# A nanobody against a helix and strand of an Actinomycetes protein

The surface covered by this nanobody lay where a helix met a strand on an unannotated protein from an Actinomycetes bacterium. It combined hydrophobic side chains, exposed backbone and several acidic residues, with arginines on a helix nearby.

Target sequence: MLEKHYAPNCQVELVDSSQQALQRFDEISDQGLTAEIIDFQDDLEMYAKQLYARLRQADERKIHTVLAVMPSKGGLGDAIRDRLIKAAASN

Starting nanobody (VHH, 118 residues): EVQLVESGGGLVQPGGSLRLSCTASGMDITNQKSGWYRQAPGNQRELAATIDGGGNTRYADSVKGRFTISRDKNTVYLQMNSLKPEDTAVYYCHLRAWPSPHGVAGYWGQGTQVTVSS

Predicted complex (target, then binder):
């Protein structure tokens, strides 16, 4: 059976803010590597629904590093943070 | 899907000039960050010049005063003057863009060769 959740081959790096994400994006790009940012802090339901699809898309495009902006703790944010931490550890 | 197409590379003598162009299909880049990176044989890719959404530019020390980055609606340019053999490299266009409200993506062109030789 095909898995519903995708374990990424790309590096997943967790950041605490959109500003930190952009700074890290530029640093990675300056090394000649590819990066993408995912930031659903303003819509946690969408974050939960889109996270694995976005990681799969990044792998299909052979992105070196995905920078994921951590949502605030509490409620659905805790579940999303747990998924992100596991995704980052699996590389 | 955004595609970047570089042009303007070629063979030039030391002291000569070239103008590189990178056209982004499917996106207005006037408020996006874009730039030119280069990779000489045996080396890692390195920044040559960038221009951000606000028009602020940044240059590698090795090219300051000789290279000028600029852009219009969907094209970023690199004017390269006073070229030296050390500038020989494949030059890659890079775009940092917002393909959606929840993501930033990077795009690389396939590169254009610049060769500075007598």
């Amino acid at each position: 059976m095909l898995e519903k959740h995708y374990a990424p081959n790309c590096q997943v790096e967790l950041v605490d803010s959109s500003q930190q994400a952009l700074q890290r994006f530029d640093e990675i790009s300056d090394q000649g590597l590819t990066a993408e940012i995912i930031d659903f802090q303003d819509d946690l339901e969408m974050y939960a629904k889109q996270l694995y699809a976005r990681l799969r898309q990044a792998d299909e495009r052979k992105i070196h590093t995905v920078l994921a902006v951590m949502p605030s703790k509490g409620g659905l944010g805790d579940a999303i943070r747990d998924r992100l931490i596991k995704a980052a550890a699996s590389n | 899907e955004v595609q970047l197409v570089e042009s303007g590379g070629g063979l030039v003598q030391p002291g000569g000039s070239l103008r590189l162009s990178c056209t982004a299909s499917g996106m207005d880049i006037t408020n996006q960050k874009s730039g030119w990176y280069r990779q000489a044989p045996g080396n890692q890719r390195e920044l040559a010049a960038t221009i951000d959404g606000g028009g602020n530019t940044r240059y590698a020390d090795s090219v300051k005063g000789r290279f000028t980055i600029s852009r219009d609606k969907n094209t970023v340019y690199l004017q390269m003057n006073s070229l030296k053999p050390e500038d020989t490299a494949v030059y890659y266009c890079h775009l940092r863009a917002w393909p959606s409200p929840h993501g930033v993506a990077g795009y690389w062109g396939q590169g254009t060769q610049v060769t500075v030789s007598s």

All structures and effects on binding described here were computed, not measured.

On the target, the helix presented L22, F25, D26, S29 and D30, and a loop through G32 led into the strand from T34 to D39. The starting binder's third complementarity-determining region (CDR3) ran along that strand, with H102 and V104 pairing backbone to backbone with target D39 and I37. Binder H94, R96 and V104 gathered around target F25, while binder K33 and R96 formed salt bridges to target D26. Binder Y37 and R58 engaged target D30, and the framework residues R45 and W108 rested against target G32.

A script chose the edits, and each step was made on the running best and compared with it.

## CDR3 beside the target strand

Step 1 introduced A105S/G106S, which lowered predicted binding. Both original CDR3 residues had only grazed target F25 and A35, with A105 also brushing target E36. The variant could not be placed reliably on the target, so its new contacts were unknown. Two hydroxyl groups may have been poorly suited to this partly nonpolar surface, but the effects of the two edits could not be separated.

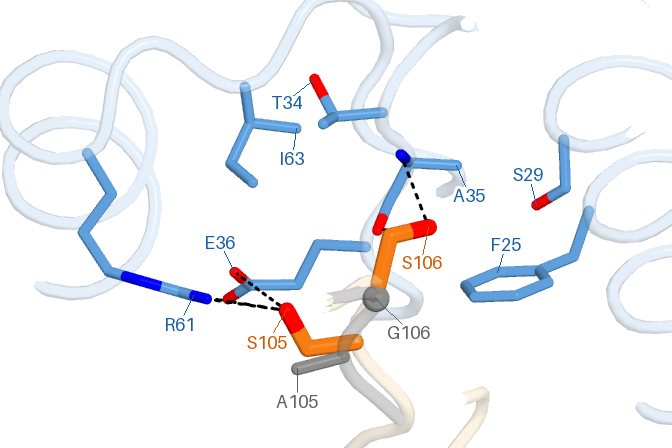
A105S/G106S near target F25, A35 and E36, with old side chains in gray, new ones in orange and target residues in blue. Dashes in these pictures mark polar contacts in a single prediction; a bond that most other predictions lack is treated as absent in the text.

With H102F/G106M present in step 2, the binder's hold was predicted to loosen greatly. Binder H102 had lain against target F40 and made a hydrogen bond to the backbone of target D39, in addition to their main-chain pairing. Phenylalanine kept a ring but lacked histidine's polar nitrogens, while methionine added bulk where glycine had skimmed the target. Either could have been responsible, and no dependable pose emerged to distinguish them.

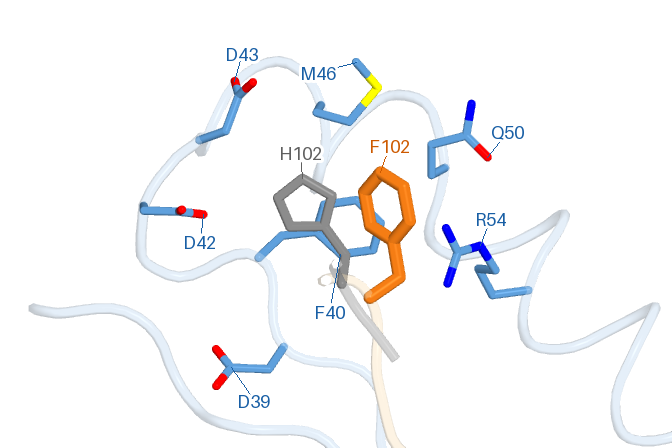
H102F laid onto the earlier design's pose, beside target D39, F40 and D42.

In step 3, the V104F variant's computed affinity was lower than that of the running best. The valine had nestled against target L22, F25 and I37 while its backbone paired with I37. The variant's position was uncertain, but a plausible reading was that the larger ring could not fit this hydrophobic patch as valine had.

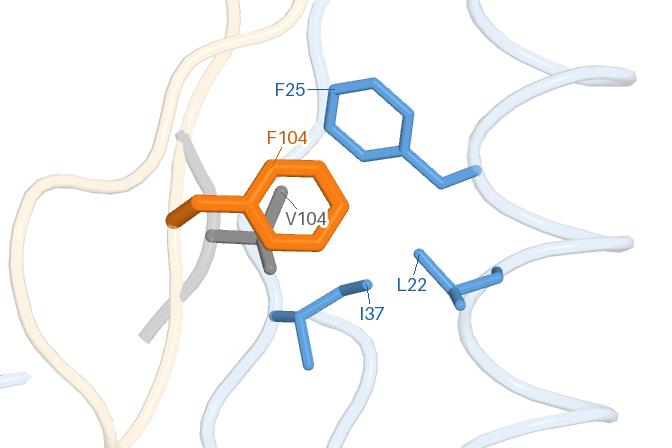
V104F with target L22, F25 and I37.

After Y107N in step 4, modelled binding deteriorated. This CDR3 tyrosine had made no consistent contact with the target, and the variant had no well-defined pose, so the contacts did not explain the loss.

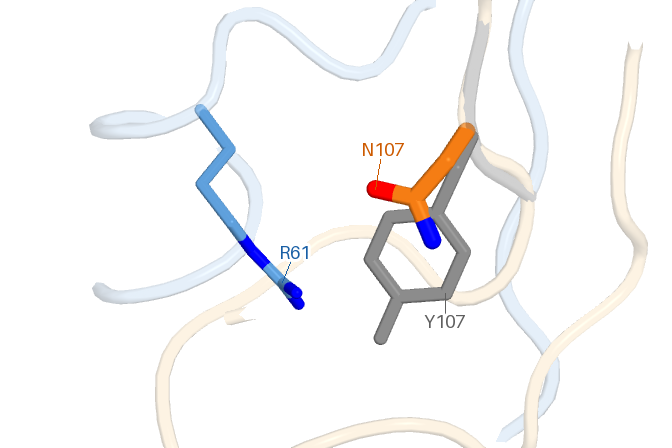
Y107N laid onto the earlier design's pose, with target R61.

In step 5, V104M reduced predicted binding. Methionine preserved the hydrophobic character facing target L22, F25 and I37, yet no reliable complex was obtained. Valine is short, branches at its beta carbon and favors strand conformations. Taken with the phenylalanine result, this suggested that shape mattered here as well as hydrophobicity.

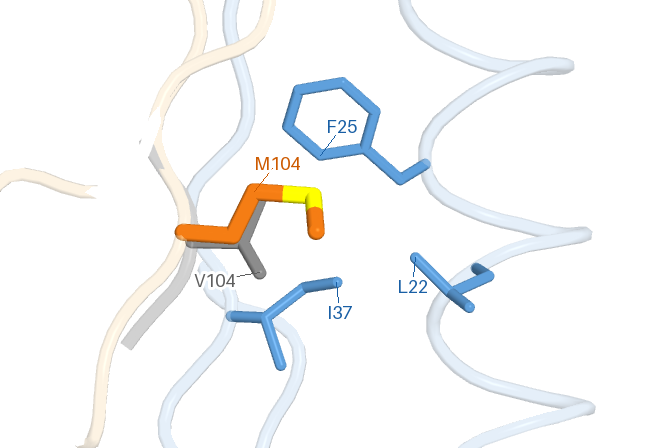
V104M beside target L22, F25 and I37.

## Around target D26 and D39

Once K33A/G106Y was introduced in step 6, the binder's grip was expected to slacken sharply. K33, in CDR1, had lain against target D26 and formed a salt bridge with it, which alanine could not do. Tyrosine at binder position 106 also demanded room near target F25 and A35. With no trustworthy pose, lost charge pairing and crowding both remained possible causes.

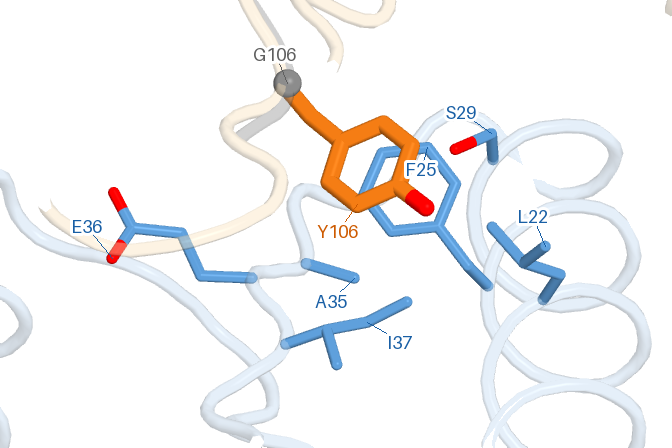
G106Y laid onto the earlier design's pose, near target F25, S29 and A35.

The H102I variant of step 7 appeared to have far lower predicted affinity than the running best. This time the histidine that engaged target D39 and F40 was replaced alone, and that was enough to leave the binder without a settled position. Isoleucine, like the earlier phenylalanine, offered no side-chain hydrogen bonds. The likely lesson was that this acidic end of the site suited a polar partner.

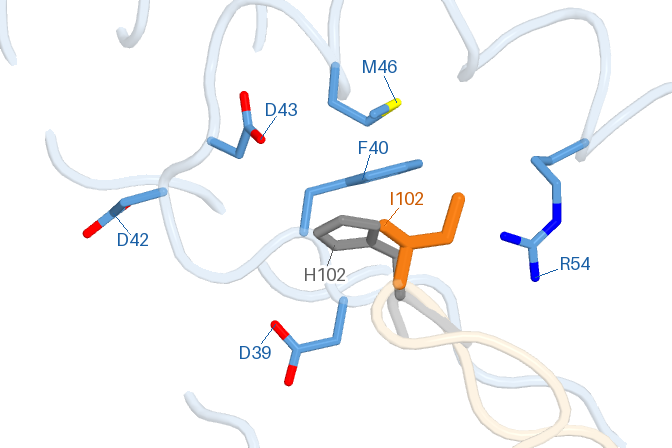
H102I near target D39, F40, D42 and D43.

Following R96Y in step 8, computed binding deteriorated severely. The CDR3 arginine had done two jobs, packing against target L22 and F25 and pairing its charge with target D26. Tyrosine could in principle supply packing but not the salt bridge, which may explain the loss, although its contacts could not be established. The starting design remained the running best.

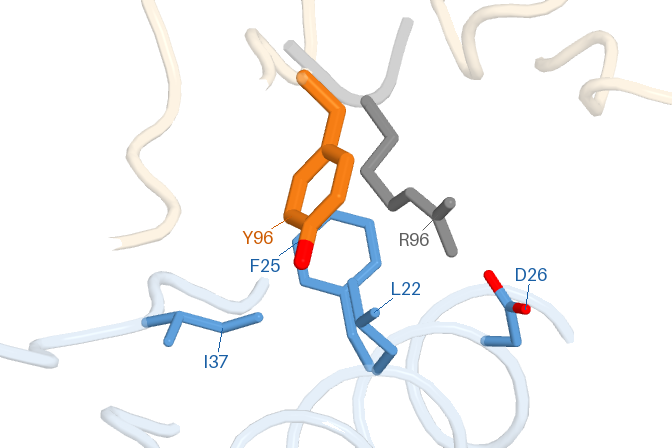
R96Y with target L22, F25 and D26.

## The CDR3 loop and its returning strand

In step 9, W98R raised predicted binding, and the variant became the running best. Neither tryptophan nor arginine at this CDR3 position kept a steady contact with the target, so no direct interaction accounted for the gain. Added positive charge might have complemented the largely acidic site from a distance, or the edit might have altered the loop's preferred shape.

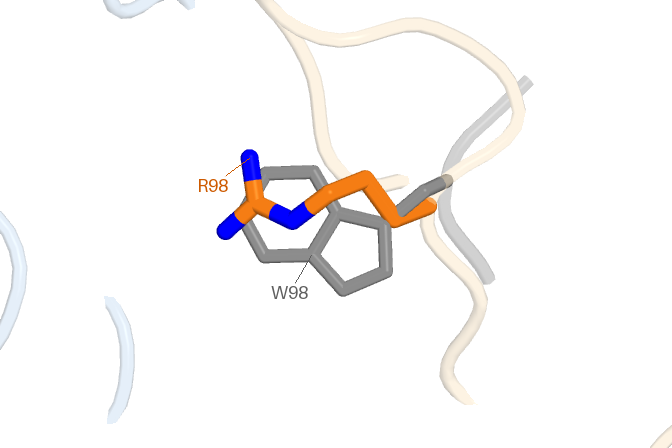
W98R, with no target residue close enough to be drawn.

With V104M added to the R98 design in step 10, the binder's hold was predicted to loosen. Methionine retained the backbone hydrogen bond and packing with target I37, but it leaned on target L22, whereas valine in this design had leaned on target F25. Binder R96 also lost its packing against L22. The longer side chain seemed to have given up a useful contact while displacing a neighbor from another.

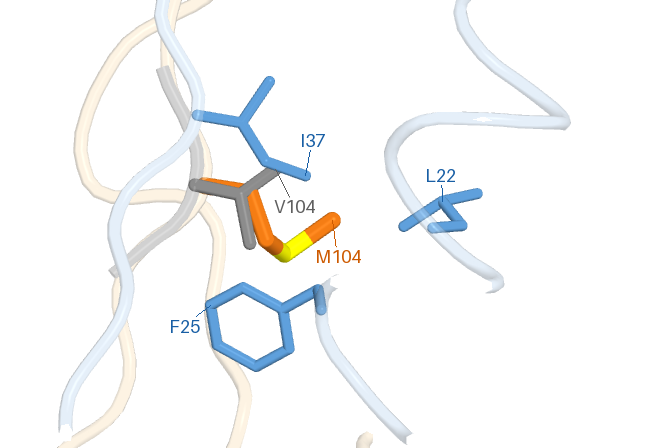
V104M among target L22, F25 and I37.

In step 11, the A105G variant's modelled affinity fell below that of the running best. Alanine and glycine both made only glancing contact with target F25, A35 and E36, so the contacts gave no reason for the difference. Glycine's greater backbone freedom may have made this stretch of CDR3 more costly to hold in place.

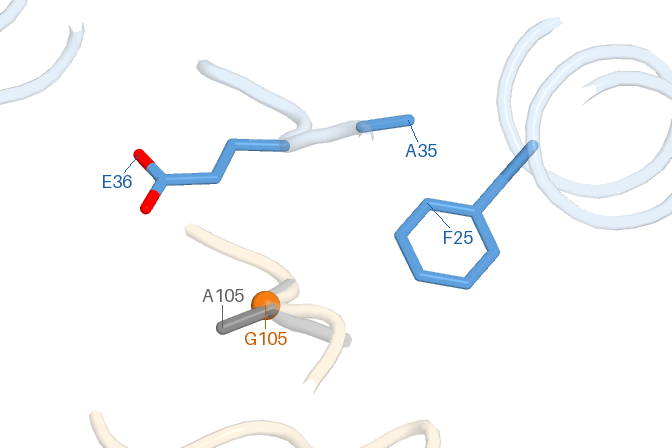
A105G beside target F25, A35 and E36.

After P101K/A105M in step 12, predicted binding improved. Binder P101 had scarcely reached target D39, whereas lysine formed a salt bridge with target D42. At binder position 105, methionine replaced alanine's light touch with packing against target E36 and R61. Each longer side chain thus found a partner, and either or both could have supplied the gain. Both were carried forward with W98R.

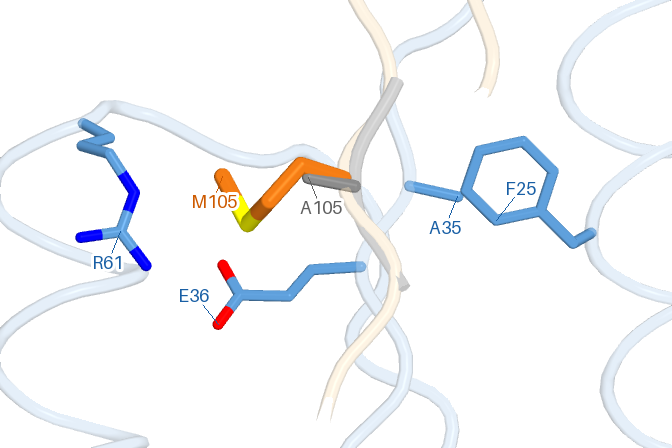
A105M with target F25, A35, E36 and R61.

## Both faces of the paired strands

In step 13, H94I/S100P/V104I lowered computed binding greatly and was not retained. Binder H94 had packed against target F25 and S29 and made a hydrogen bond to S29, which an isoleucine side chain could not reproduce. Proline restricted the backbone where S100 had brushed target R54, and V104I enlarged the side chain facing target F25 and I37. The variant had no reliable pose, and none of the three edits could be singled out.

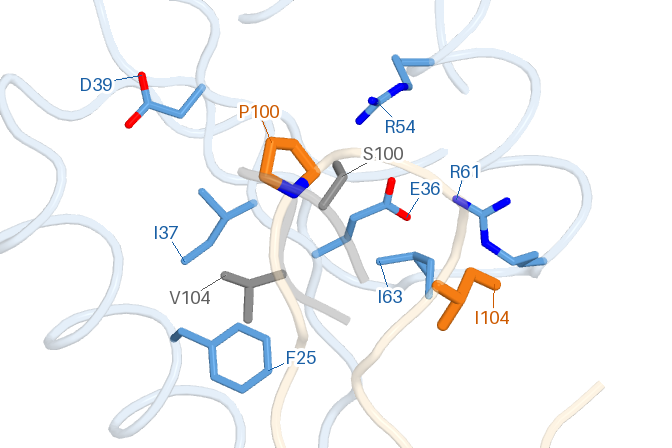
V104I and S100P laid onto the earlier design's pose, with target F25, I37 and R54.

With G103L in place in step 14, the binder's hold was predicted to tighten greatly. Glycine had only skimmed target I37 and R54, but leucine packed against target I38, F40 and R54. The salt bridge from binder R58 to target D30, seen in the starting design, also reappeared.

Successive side chains in a strand point in opposite directions, so binder position 103 faced a different surface from V104. Leucine probably filled vacant space there, covering nonpolar atoms that glycine had left exposed. Because it was made alone, this edit could be credited with the gain, and it joined the running best.

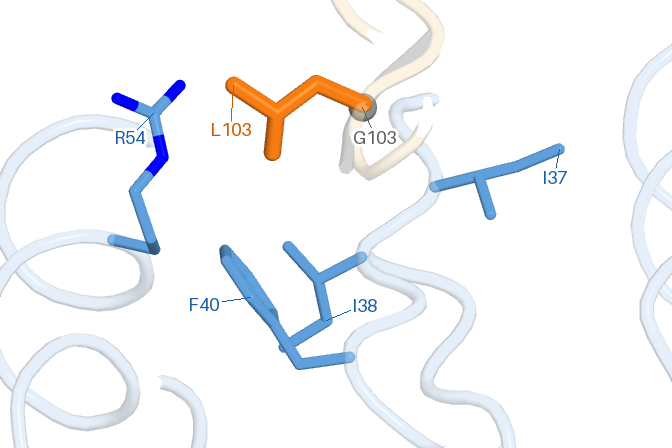
G103L with target I37, I38, F40 and R54.

The Q32E/P99I/M105R variant of step 15 showed higher predicted affinity than the running best, and all three edits were kept. Binder positions 32, in CDR1, and 99, in CDR3, had no persistent target contact before or after. R105 preserved methionine's packing against target E36 and R61 and added a salt bridge to E36, although it also brought positive charge close to target R54 and R61. The bridge was the most visible explanation, but indirect contributions from the other two edits could not be excluded.

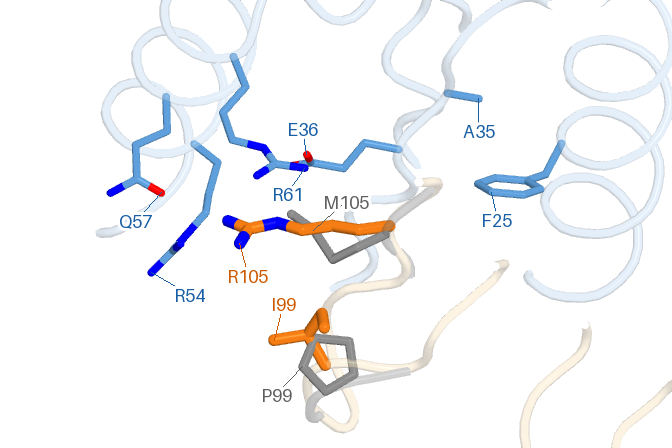
M105R and P99I, with target E36, R54, Q57 and R61.

Following G106R in step 16, modelled binding deteriorated sharply, and glycine was retained. In the running best, G106 formed a backbone hydrogen bond with target A35, whereas the arginine variant could not be positioned with confidence. Such a close approach may have left little space for a side chain. That reading also fitted the losses with serine, methionine and tyrosine here, although each of those had come with another edit.

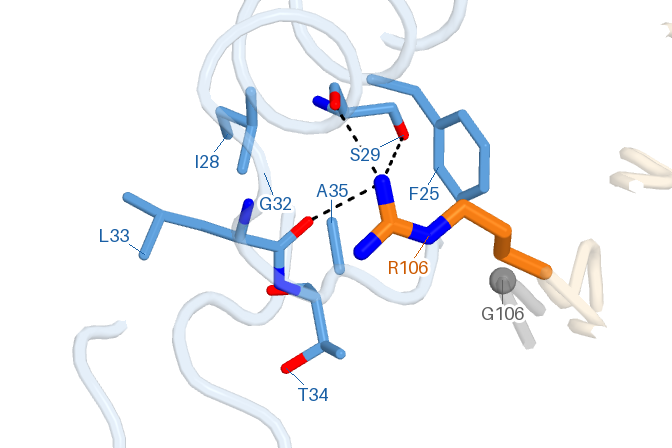
G106R near target F25, S29, T34 and A35.

In step 17, V104E greatly reduced predicted binding. Glutamate kept the backbone hydrogen bond and packing with target I37 but lost valine's contact with target F25. Next door, binder L103 gained packing against target E36 while losing it against target I38 and R54. Placing a carboxylate in a hydrophobic patch was probably costly in itself, and it seemed also to disturb packing on the opposite face. The edit was discarded.

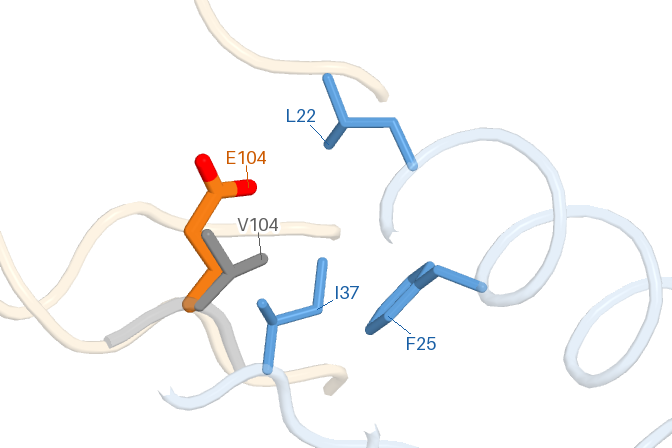
V104E beside target L22, F25 and I37.

## The whole interface

The best design overall came from step 15 and carried Q32E/W98R/P99I/P101K/G103L/A105R. Its predicted binding was far better than that of the starting nanobody, and its interface was modelled with confidence.

Final sequence: EVQLVESGGGLVQPGGSLRLSCTASGMDITNEKSGWYRQAPGNQRELAATIDGGGNTRYADSVKGRFTISRDKNTVYLQMNSLKPEDTAVYYCHLRARISKHLVRGYWGQGTQVTVSS

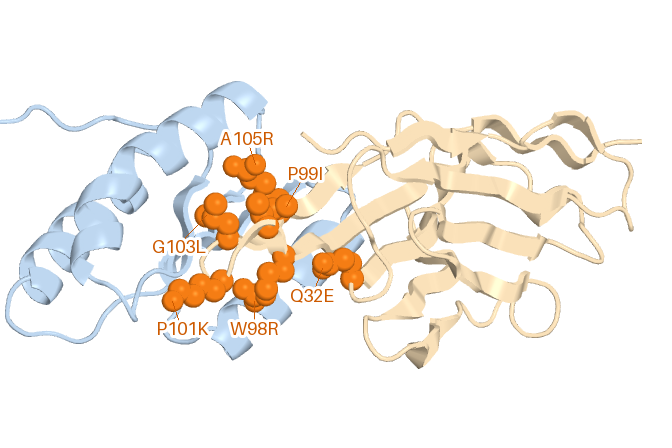
The final complex, with the target in pale blue, the binder in pale orange and side chains that differ from the start as orange spheres.

The predictions favored a CDR3 that paired with the target's strand, with binder H102, V104 and G106 bonded through their backbones to target D39, I37 and A35. Along this stretch they favored a polar histidine at 102, a hydrophobic leucine at 103 against target I38 and R54, a compact valine at 104 against target F25 and I37, and glycine at 106. A long side chain at binder position 105, reaching target E36 and R61, accompanied two gains but was never tested alone. Arginine was preferred to tryptophan at binder position 98 without an evident contact. The case for binder K101 was less certain, since its salt bridge was absent from the final model.

Over the target's helix, the favored design kept positive charges at K33 and R96 for target D26, H94 against target F25 and S29, and Y37 hydrogen-bonded to target D30. Its framework residues R45 and W108 covered the loop at target G32.

The predictions argued against nonpolar replacements for binder H102, larger or charged residues at 104, glycine at 105, added bulk at 106, and the edits R96Y and Y107N. They most clearly favored preserving the backbone pairing and the contacts around target F25 and D26, while adding hydrophobic packing on the opposite face of the strand from binder position 103.